Refining an antibody Fv against a MoaD/ThiS family protein

The target was a MoaD/ThiS family protein from an Aerophobetes bacterium, possibly a single domain of it. Members of this family are typically small, ubiquitin-like sulfur carriers.

Target sequence: MPEVLVKFYAGLKEKIGKSEVAVKANNPKEAIDALKYKLGDNFSRWVLGKDGLIKDHYVFLVNEQIVNKENLNTKKLKEGDILHIFPPIAGG

Starting antibody Fv: VH: QVQLQQSGADLVRPGASVKLSCTASGFRLTSHGMHWVKQRPEQGLEWIGRINPRNGDTKYAPKFQDKATLTADTSSNTAYLQLSSLTSEDTAVYYCGRSFSFESWGQGTTLTVSS VL: DIVMTQSQKLMSTSVGDRVSITCKASQIVSYFVAWYQQKPGQSPKPLIYLASNRATGVPDRFTGSGSGTDFTLTINNVQSDDLADYFCLQTVYLPFTFGAGTKLELK

This is the structural model for those sequences.
Amino acid sequence: MPEVLVKFYAGLKEKIGKSEVAVKANNPKEAIDALKYKLGDNFSRWVLGKDGLIKDHYVFLVNEQIVNKENLNTKKLKEGDILHIFPPIAGG
Amino acid sequence: QVQLQQSGADLVRPGASVKLSCTASGFRLTSHGMHWVKQRPEQGLEWIGRINPRNGDTKYAPKFQDKATLTADTSSNTAYLQLSSLTSEDTAVYYCGRSFSFESWGQGTTLTVSS
Amino acid sequence: DIVMTQSQKLMSTSVGDRVSITCKASQIVSYFVAWYQQKPGQSPKPLIYLASNRATGVPDRFTGSGSGTDFTLTINNVQSDDLADYFCLQTVYLPFTFGAGTKLELK
Repeated sequence: MPEVLVKFYAGLKEKIGKSEVAVKANNPKEAIDALKYKLGDNFSRWVLGKDGLIKDHYVFLVNEQIVNKENLNTKKLKEGDILHIFPPIAGG
Repeated sequence: QVQLQQSGADLVRPGASVKLSCTASGFRLTSHGMHWVKQRPEQGLEWIGRINPRNGDTKYAPKFQDKATLTADTSSNTAYLQLSSLTSEDTAVYYCGRSFSFESWGQGTTLTVSS
Repeated sequence: DIVMTQSQKLMSTSVGDRVSITCKASQIVSYFVAWYQQKPGQSPKPLIYLASNRATGVPDRFTGSGSGTDFTLTINNVQSDDLADYFCLQTVYLPFTFGAGTKLELK
């Protein structure tokens, strides 16, 4: 499985307490699962709902290019790719 | 402290090629996308492209696809912009920037293409 | 390509005023807009990223707002040091595209 660098942005970065983490994953969905395992509740409580699905309005980029939510399990990652995770923007 | 130090001003002839450099200090290139822009007074700022130095993945603006080549050397922590087949239209200031939001900018490199 | 339109090319103001500089995208860009300040002979300086987050060292009198297509940089209590060019940038769809800039000057 390729190793990818995951970067966290805005309030998510502050809540997790890290700006980046390396994980092995073939697609962004697997990267999210790997993050759940590696970071536990410190990641899951902010990104995943009670149903285990990604909360609404999170945005994902691979190498700074947007990946649609419906493509997270099919977008192929390569060794050294960077996955970017952006939380919803709350007003003010 | 994060800094991007660009290569010095360059004067080159039409038809030549040039390789501009952008050396990072205070961070490792392997953690960020590296971007390049061209600035001319009448045309403003134009995004040239981005490289992921970690694996060499690149994307270019269409107008620069046959003009620009982005590379990176992680051992020297340096990103490069190569411009080929130079014309007077390539006379500009070129900036490198860290990540999609240009969190940091280099000081700029002035390129003059003159016969 | 997404066009980022700054409808005011030049704005005249006075020290102490509140100024709003606008940027409109030709398509929805969500909150992936940044703002930069540039003075003659200098590189652009980051002000705002992701529509509303101030970059490190930026005074709180600079605020960014908007999402979708309409974005605003607001400068409260304008200082003489704020007289510069201001650009927006969209960073979600390739190619990334800049606004043409708004110059802020004293009356």

The site spanned a sheet and its adjoining loops. Target Y9, V59, L61, I66, F86 and I89 offered a largely hydrophobic surface, while E3, K7, E20, N63, E64 and K78 through D81 offered charges and hydrogen bonds. Residues are numbered sequentially along each chain, not by an antibody scheme. All structures and effects described here are model predictions, untested by experiment. Each design was built on, and compared with, the parent sequence, meaning the best one found up to that point.

The first design combined heavy-chain H32W+S99H+F100G with light-chain F32E. Heavy-chain H32 had hydrogen-bonded to target K7, S99 had grazed target E64, and F100 had rested against target Y9, E64 and F86. Light-chain F32 had covered target V59 and F86. The combination was expected to reduce affinity greatly, and no reliable binding mode emerged. Stripping both aromatic rings from around target F86 was a plausible cause, though the mutations were not tested separately.

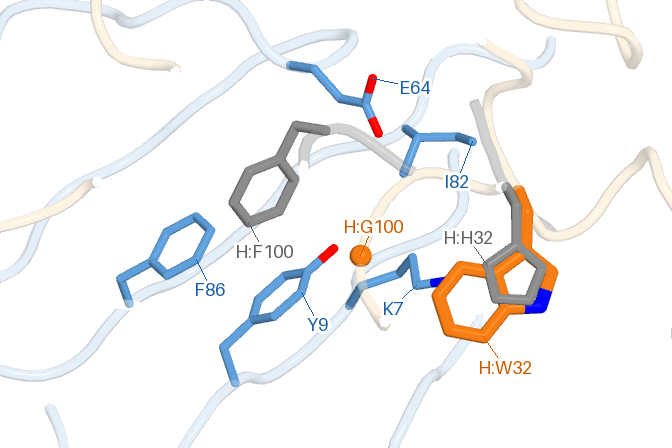
Heavy-chain F100G and H32W laid onto the parent's pose near target K7, Y9, E64 and F86, with old side chains gray, new ones orange and target residues blue. These views use one predicted model apiece and draw its polar contacts as dashes; only those that persist from model to model count as bonds in the text.

Heavy-chain T30W+N52Y+R54H+D57Q came next. T30 had brushed target L5 and I82, N52 had hydrogen-bonded to target N63 and the G80 backbone, and R54 and D57 had formed salt bridges with target E3 and K78, respectively. A large reduction in affinity was expected, with no dependable placement of the antibody. Added bulk and lost charges may together have disrupted this polar part of the interface.

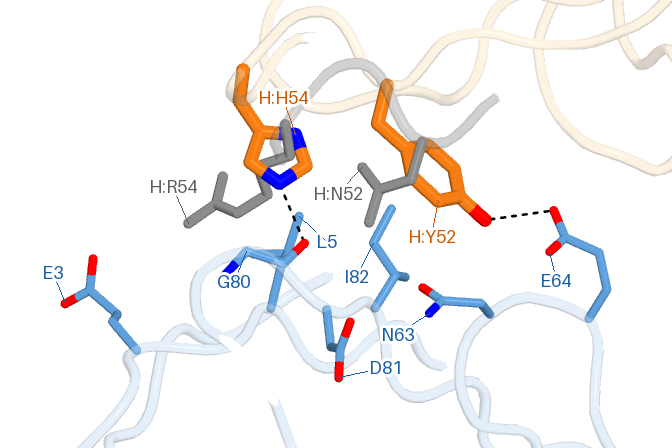
Heavy-chain N52Y and R54H near target E3, L5, N63, G80 and I82.

Another design joined heavy-chain R54S to light-chain F32K+V92M+L94S. Heavy-chain R54 had paired with target E3, while light-chain F32 had met target V59 and F86, V92 had met target I66, and L94 had just reached target Q65. This set was also expected to reduce affinity sharply. The pose was too uncertain to interpret, although losing a salt bridge while putting a charge on a hydrophobic surface could have been costly.

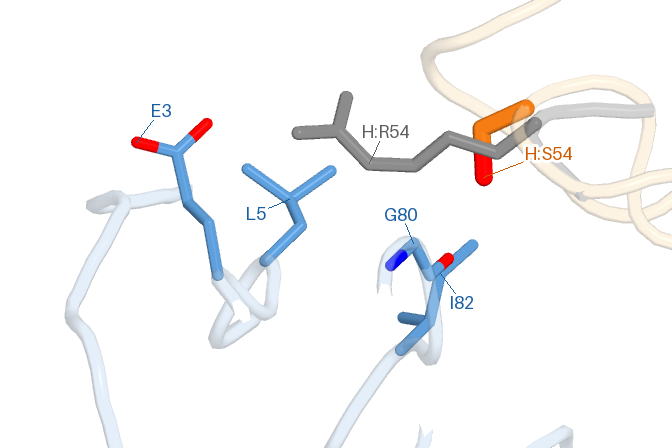
Heavy-chain R54S laid onto the parent's pose beside target E3, L5, G80 and I82.

Light-chain Y31M replaced a CDR-L1 tyrosine that had leaned on target I89. It was expected to reduce affinity. Methionine reached both target F86 and I89, but elsewhere heavy-chain H35 lost its hydrogen bond to target E64. A flexible side chain may have supported the interface less well than the ring.

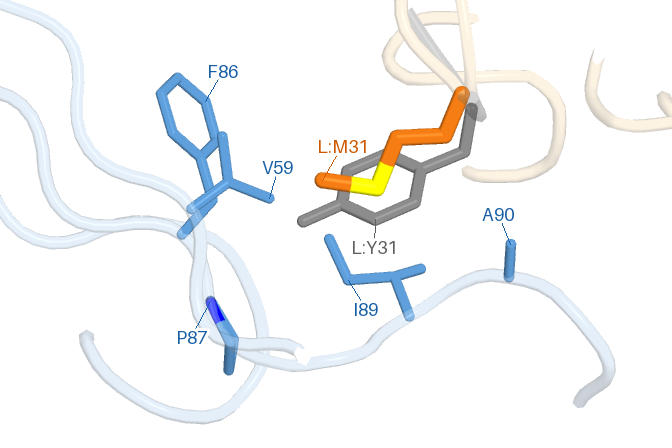
Light-chain Y31M beside target F86, P87 and I89.

Heavy-chain S31H altered a CDR-H1 serine that had hydrogen-bonded to target E20 and, through its own backbone, to target K7. This mutation was expected to enhance affinity, and it entered the parent sequence. Histidine preserved both bonds and also lay against target L5, so it probably helped by adding packing without giving up polar contacts.

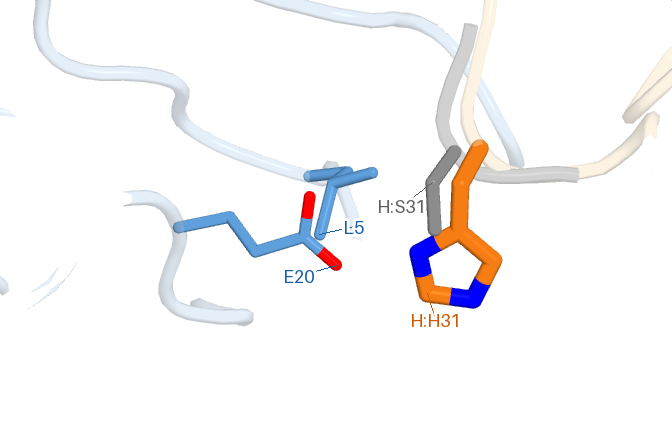
Heavy-chain S31H with target L5 and E20.

The next design paired heavy-chain R54K+S99Q with light-chain Y31L+F96L. In the updated parent, heavy-chain R54 had rested on target G80, and heavy-chain S99 and light-chain F96 had skimmed target E64. Light-chain Y31 had contacted target F86 and I89 and hydrogen-bonded to the P87 backbone. Affinity was expected to fall steeply, and the complex could not be modelled with confidence. Leucine could not supply the tyrosine's hydrogen bond, but the other mutations may have mattered as much.

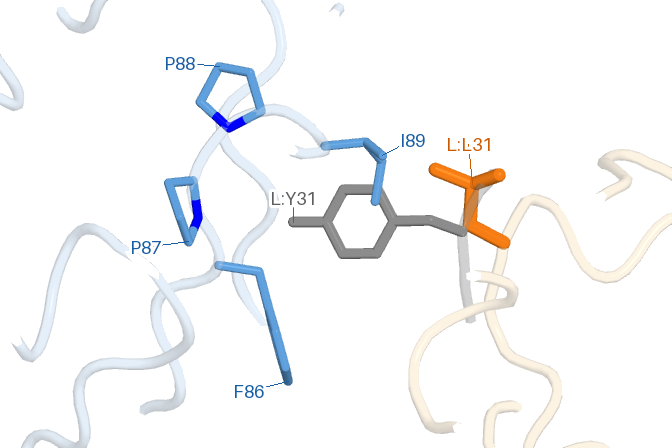
Light-chain Y31L near target F86, P87, P88 and I89.

Heavy-chain H31L+G33D+N55Q+D57N changed H31, with its contacts to target L5, K7 and E20, and G33, which had bordered target E64. N55 had hydrogen-bonded to target D81 and the E79 backbone, and D57 had paired with target K78 while lying near the like-charged D81. These mutations were expected to reduce affinity greatly. No trustworthy pose was obtained, perhaps because polar partners were lost and a new acid was placed near target E64.

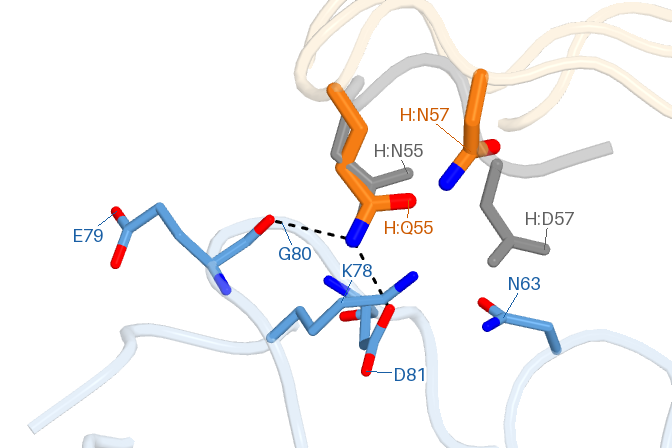
Heavy-chain N55Q and D57N near target N63, K78, E79, G80 and D81.

Heavy-chain G33K put a long, basic side chain in place of that same glycine at the edge of target E64. Affinity was expected to remain about the same, and the parent was kept. Lysine formed a salt bridge with target E64, hydrogen-bonded to H84 and the N63 backbone, and touched I82. However, heavy-chain H32, H35 and R50 lost hydrogen bonds to target K7, E64 and N63, respectively, so gains and losses apparently balanced.

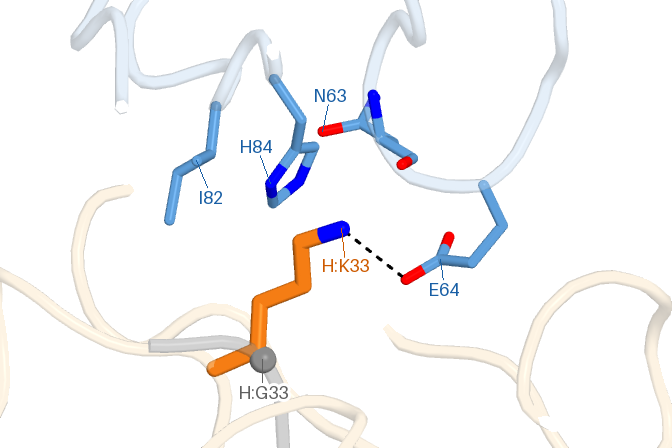
Heavy-chain G33K among target N63, E64, I82 and H84.

Heavy-chain L29F was then combined with light-chain S30L. The leucine had made no lasting target contact, and the serine had only grazed target I89. The pair was expected to enhance affinity, and both mutations were carried forward. Light-chain L30 settled against target V59, plausibly extending the hydrophobic interface. Heavy-chain F29 still had no stable contact, but an indirect contribution could not be excluded.

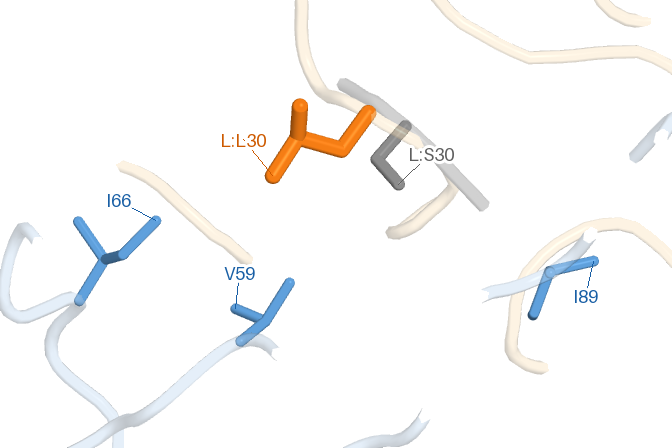
Light-chain S30L near target V59, I66 and I89.

In heavy-chain H31N+K59S, the histidine had engaged target L5, K7 and E20, and the lysine had lightly touched target Q65. Little change in affinity was expected, so the parent stayed. Asparagine retained the hydrogen bonds and the L5 contact, and serine remained marginal. Heavy-chain position 31 thus seemed to accept another polar residue able to reach target L5.

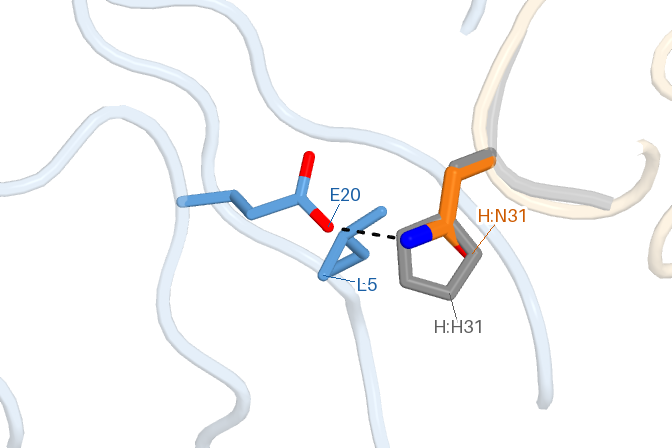
Heavy-chain H31N with target L5 and E20.

Heavy-chain G33K returned alongside light-chain F32I+T91S+V92L. The glycine had bordered target E64. Light-chain F32 had covered target V59 and F86, T91 had lacked a stable contact, and V92 had touched target I66. This design was expected to enhance affinity and became the parent sequence. Heavy-chain K33 engaged target N63, E64 and I82, and heavy-chain R50 and R54 gained salt bridges to target E64 and E79, respectively. Light-chain I32 kept the F86 contact, L92 reached target L61 as well as I66, and S91 made no steady contact. Since G33K alone had been neutral in an earlier parent, the gain probably depended on the light-chain mutations or on the combination.

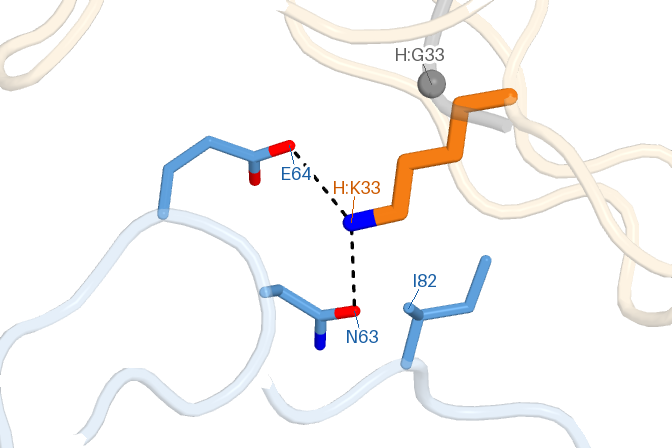
Heavy-chain G33K beside target N63, E64 and I82.

Light-chain I32R exchanged the isoleucine lying against target F86 for arginine. A reduction in affinity was expected. Arginine still touched F86, but light-chain L92 lost contact with target L61. The charged group probably suited this hydrophobic patch poorly, consistent with the earlier designs carrying glutamate or lysine here.

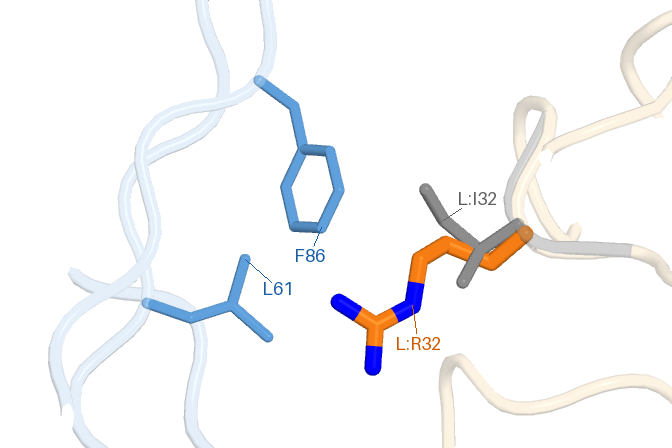
Light-chain I32R near target L61 and F86.

Light-chain L94G removed a CDR-L3 side chain that now rested against target E64. This was expected to reduce affinity. Glycine made no persistent contact, suggesting that the leucine had provided useful packing or had helped hold the loop in shape.

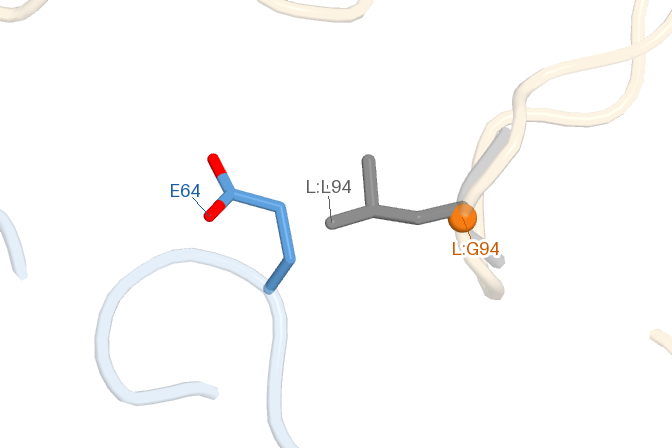
Light-chain L94G beside target E64.

Light-chain L30R replaced the leucine contacting target V59. Affinity was expected to be essentially unchanged, and the mutation was not adopted. Arginine maintained that contact and hydrogen-bonded to the target H57 backbone. Its aliphatic stem likely stood in for leucine while its charged tip found a polar partner.

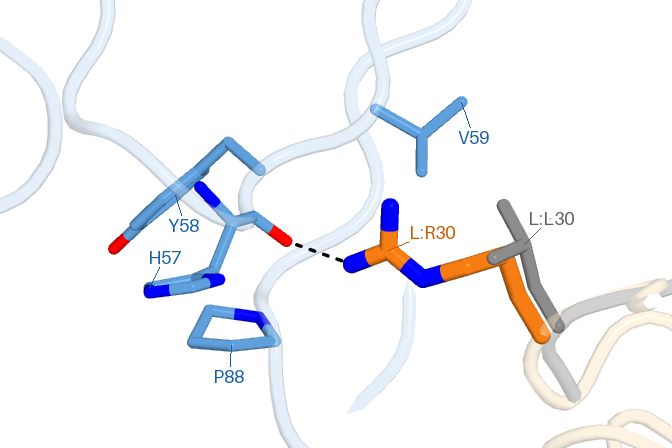
Light-chain L30R near target H57, Y58, V59 and P88.

Heavy-chain D57W was combined with light-chain Y31S. The aspartate had formed a salt bridge with target K78, while the tyrosine had lain against target P87 and I89 and hydrogen-bonded to the P87 backbone. Together, the mutations were expected to reduce affinity. Tryptophan touched K78 without the charge pairing, and serine kept only the I89 contact. Either loss could have been responsible.

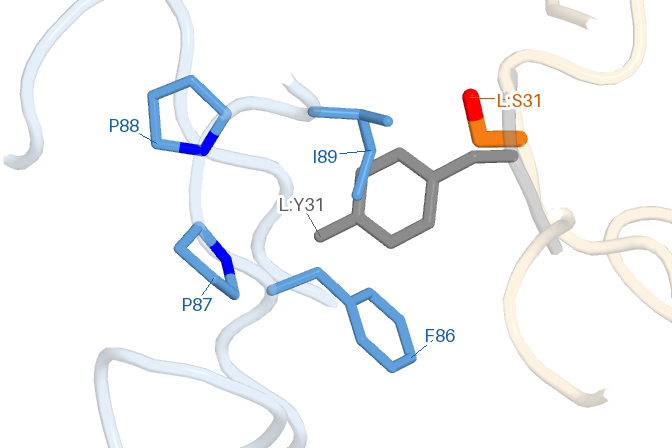
Light-chain Y31S near target F86, P87, P88 and I89.

The best design overall carried heavy-chain L29F+S31H+G33K and light-chain S30L+F32I+T91S+V92L. It was expected to enhance affinity greatly over the starting antibody, and its interface was modelled with confidence.

Best sequence: VH: QVQLQQSGADLVRPGASVKLSCTASGFRFTHHKMHWVKQRPEQGLEWIGRINPRNGDTKYAPKFQDKATLTADTSSNTAYLQLSSLTSEDTAVYYCGRSFSFESWGQGTTLTVSS VL: DIVMTQSQKLMSTSVGDRVSITCKASQIVLYIVAWYQQKPGQSPKPLIYLASNRATGVPDRFTGSGSGTDFTLTINNVQSDDLADYFCLQSLYLPFTFGAGTKLELK

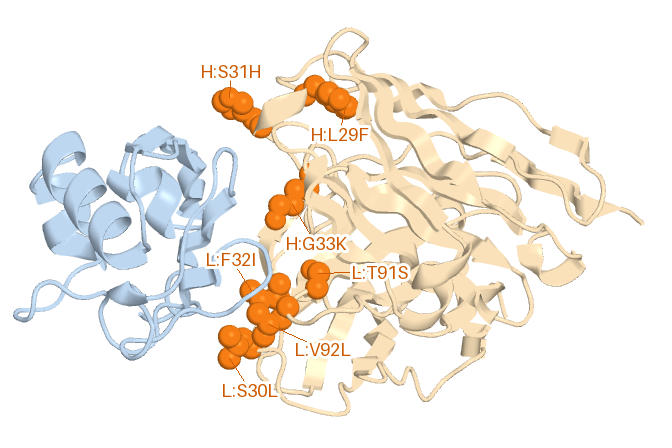
The whole complex, with the target pale blue, the antibody pale orange and side chains differing from the start shown as orange spheres.

On the polar side of the site, the predictions favored matched charges and hydrogen bonds. Heavy-chain position 31 suited histidine or asparagine, which could bond to target E20 while touching L5, and heavy-chain H32 served target K7. In the best design, heavy-chain K33 and R50 paired with target E64, although the lysine gave no net gain alone. Heavy-chain R54 faced target E3 and E79, D57 faced K78, and N52 and N55 bonded to the backbone of that target loop. These CDR-H2 residues were changed only in combinations, so their individual importance remained uncertain.

On the hydrophobic side, the predictions favored heavy-chain F100 against target Y9 and F86, a nonpolar light-chain residue 32 against F86, and light-chain Y31 against P87 and I89. The best design also placed light-chain L92 over target L61 and I66, while light-chain position 30 accepted either leucine or arginine against target V59. The changes to avoid, by these predictions, were a charge at light-chain position 32, loss of the light-chain Y31 ring or L94 side chain, and removal of several established contacts at once.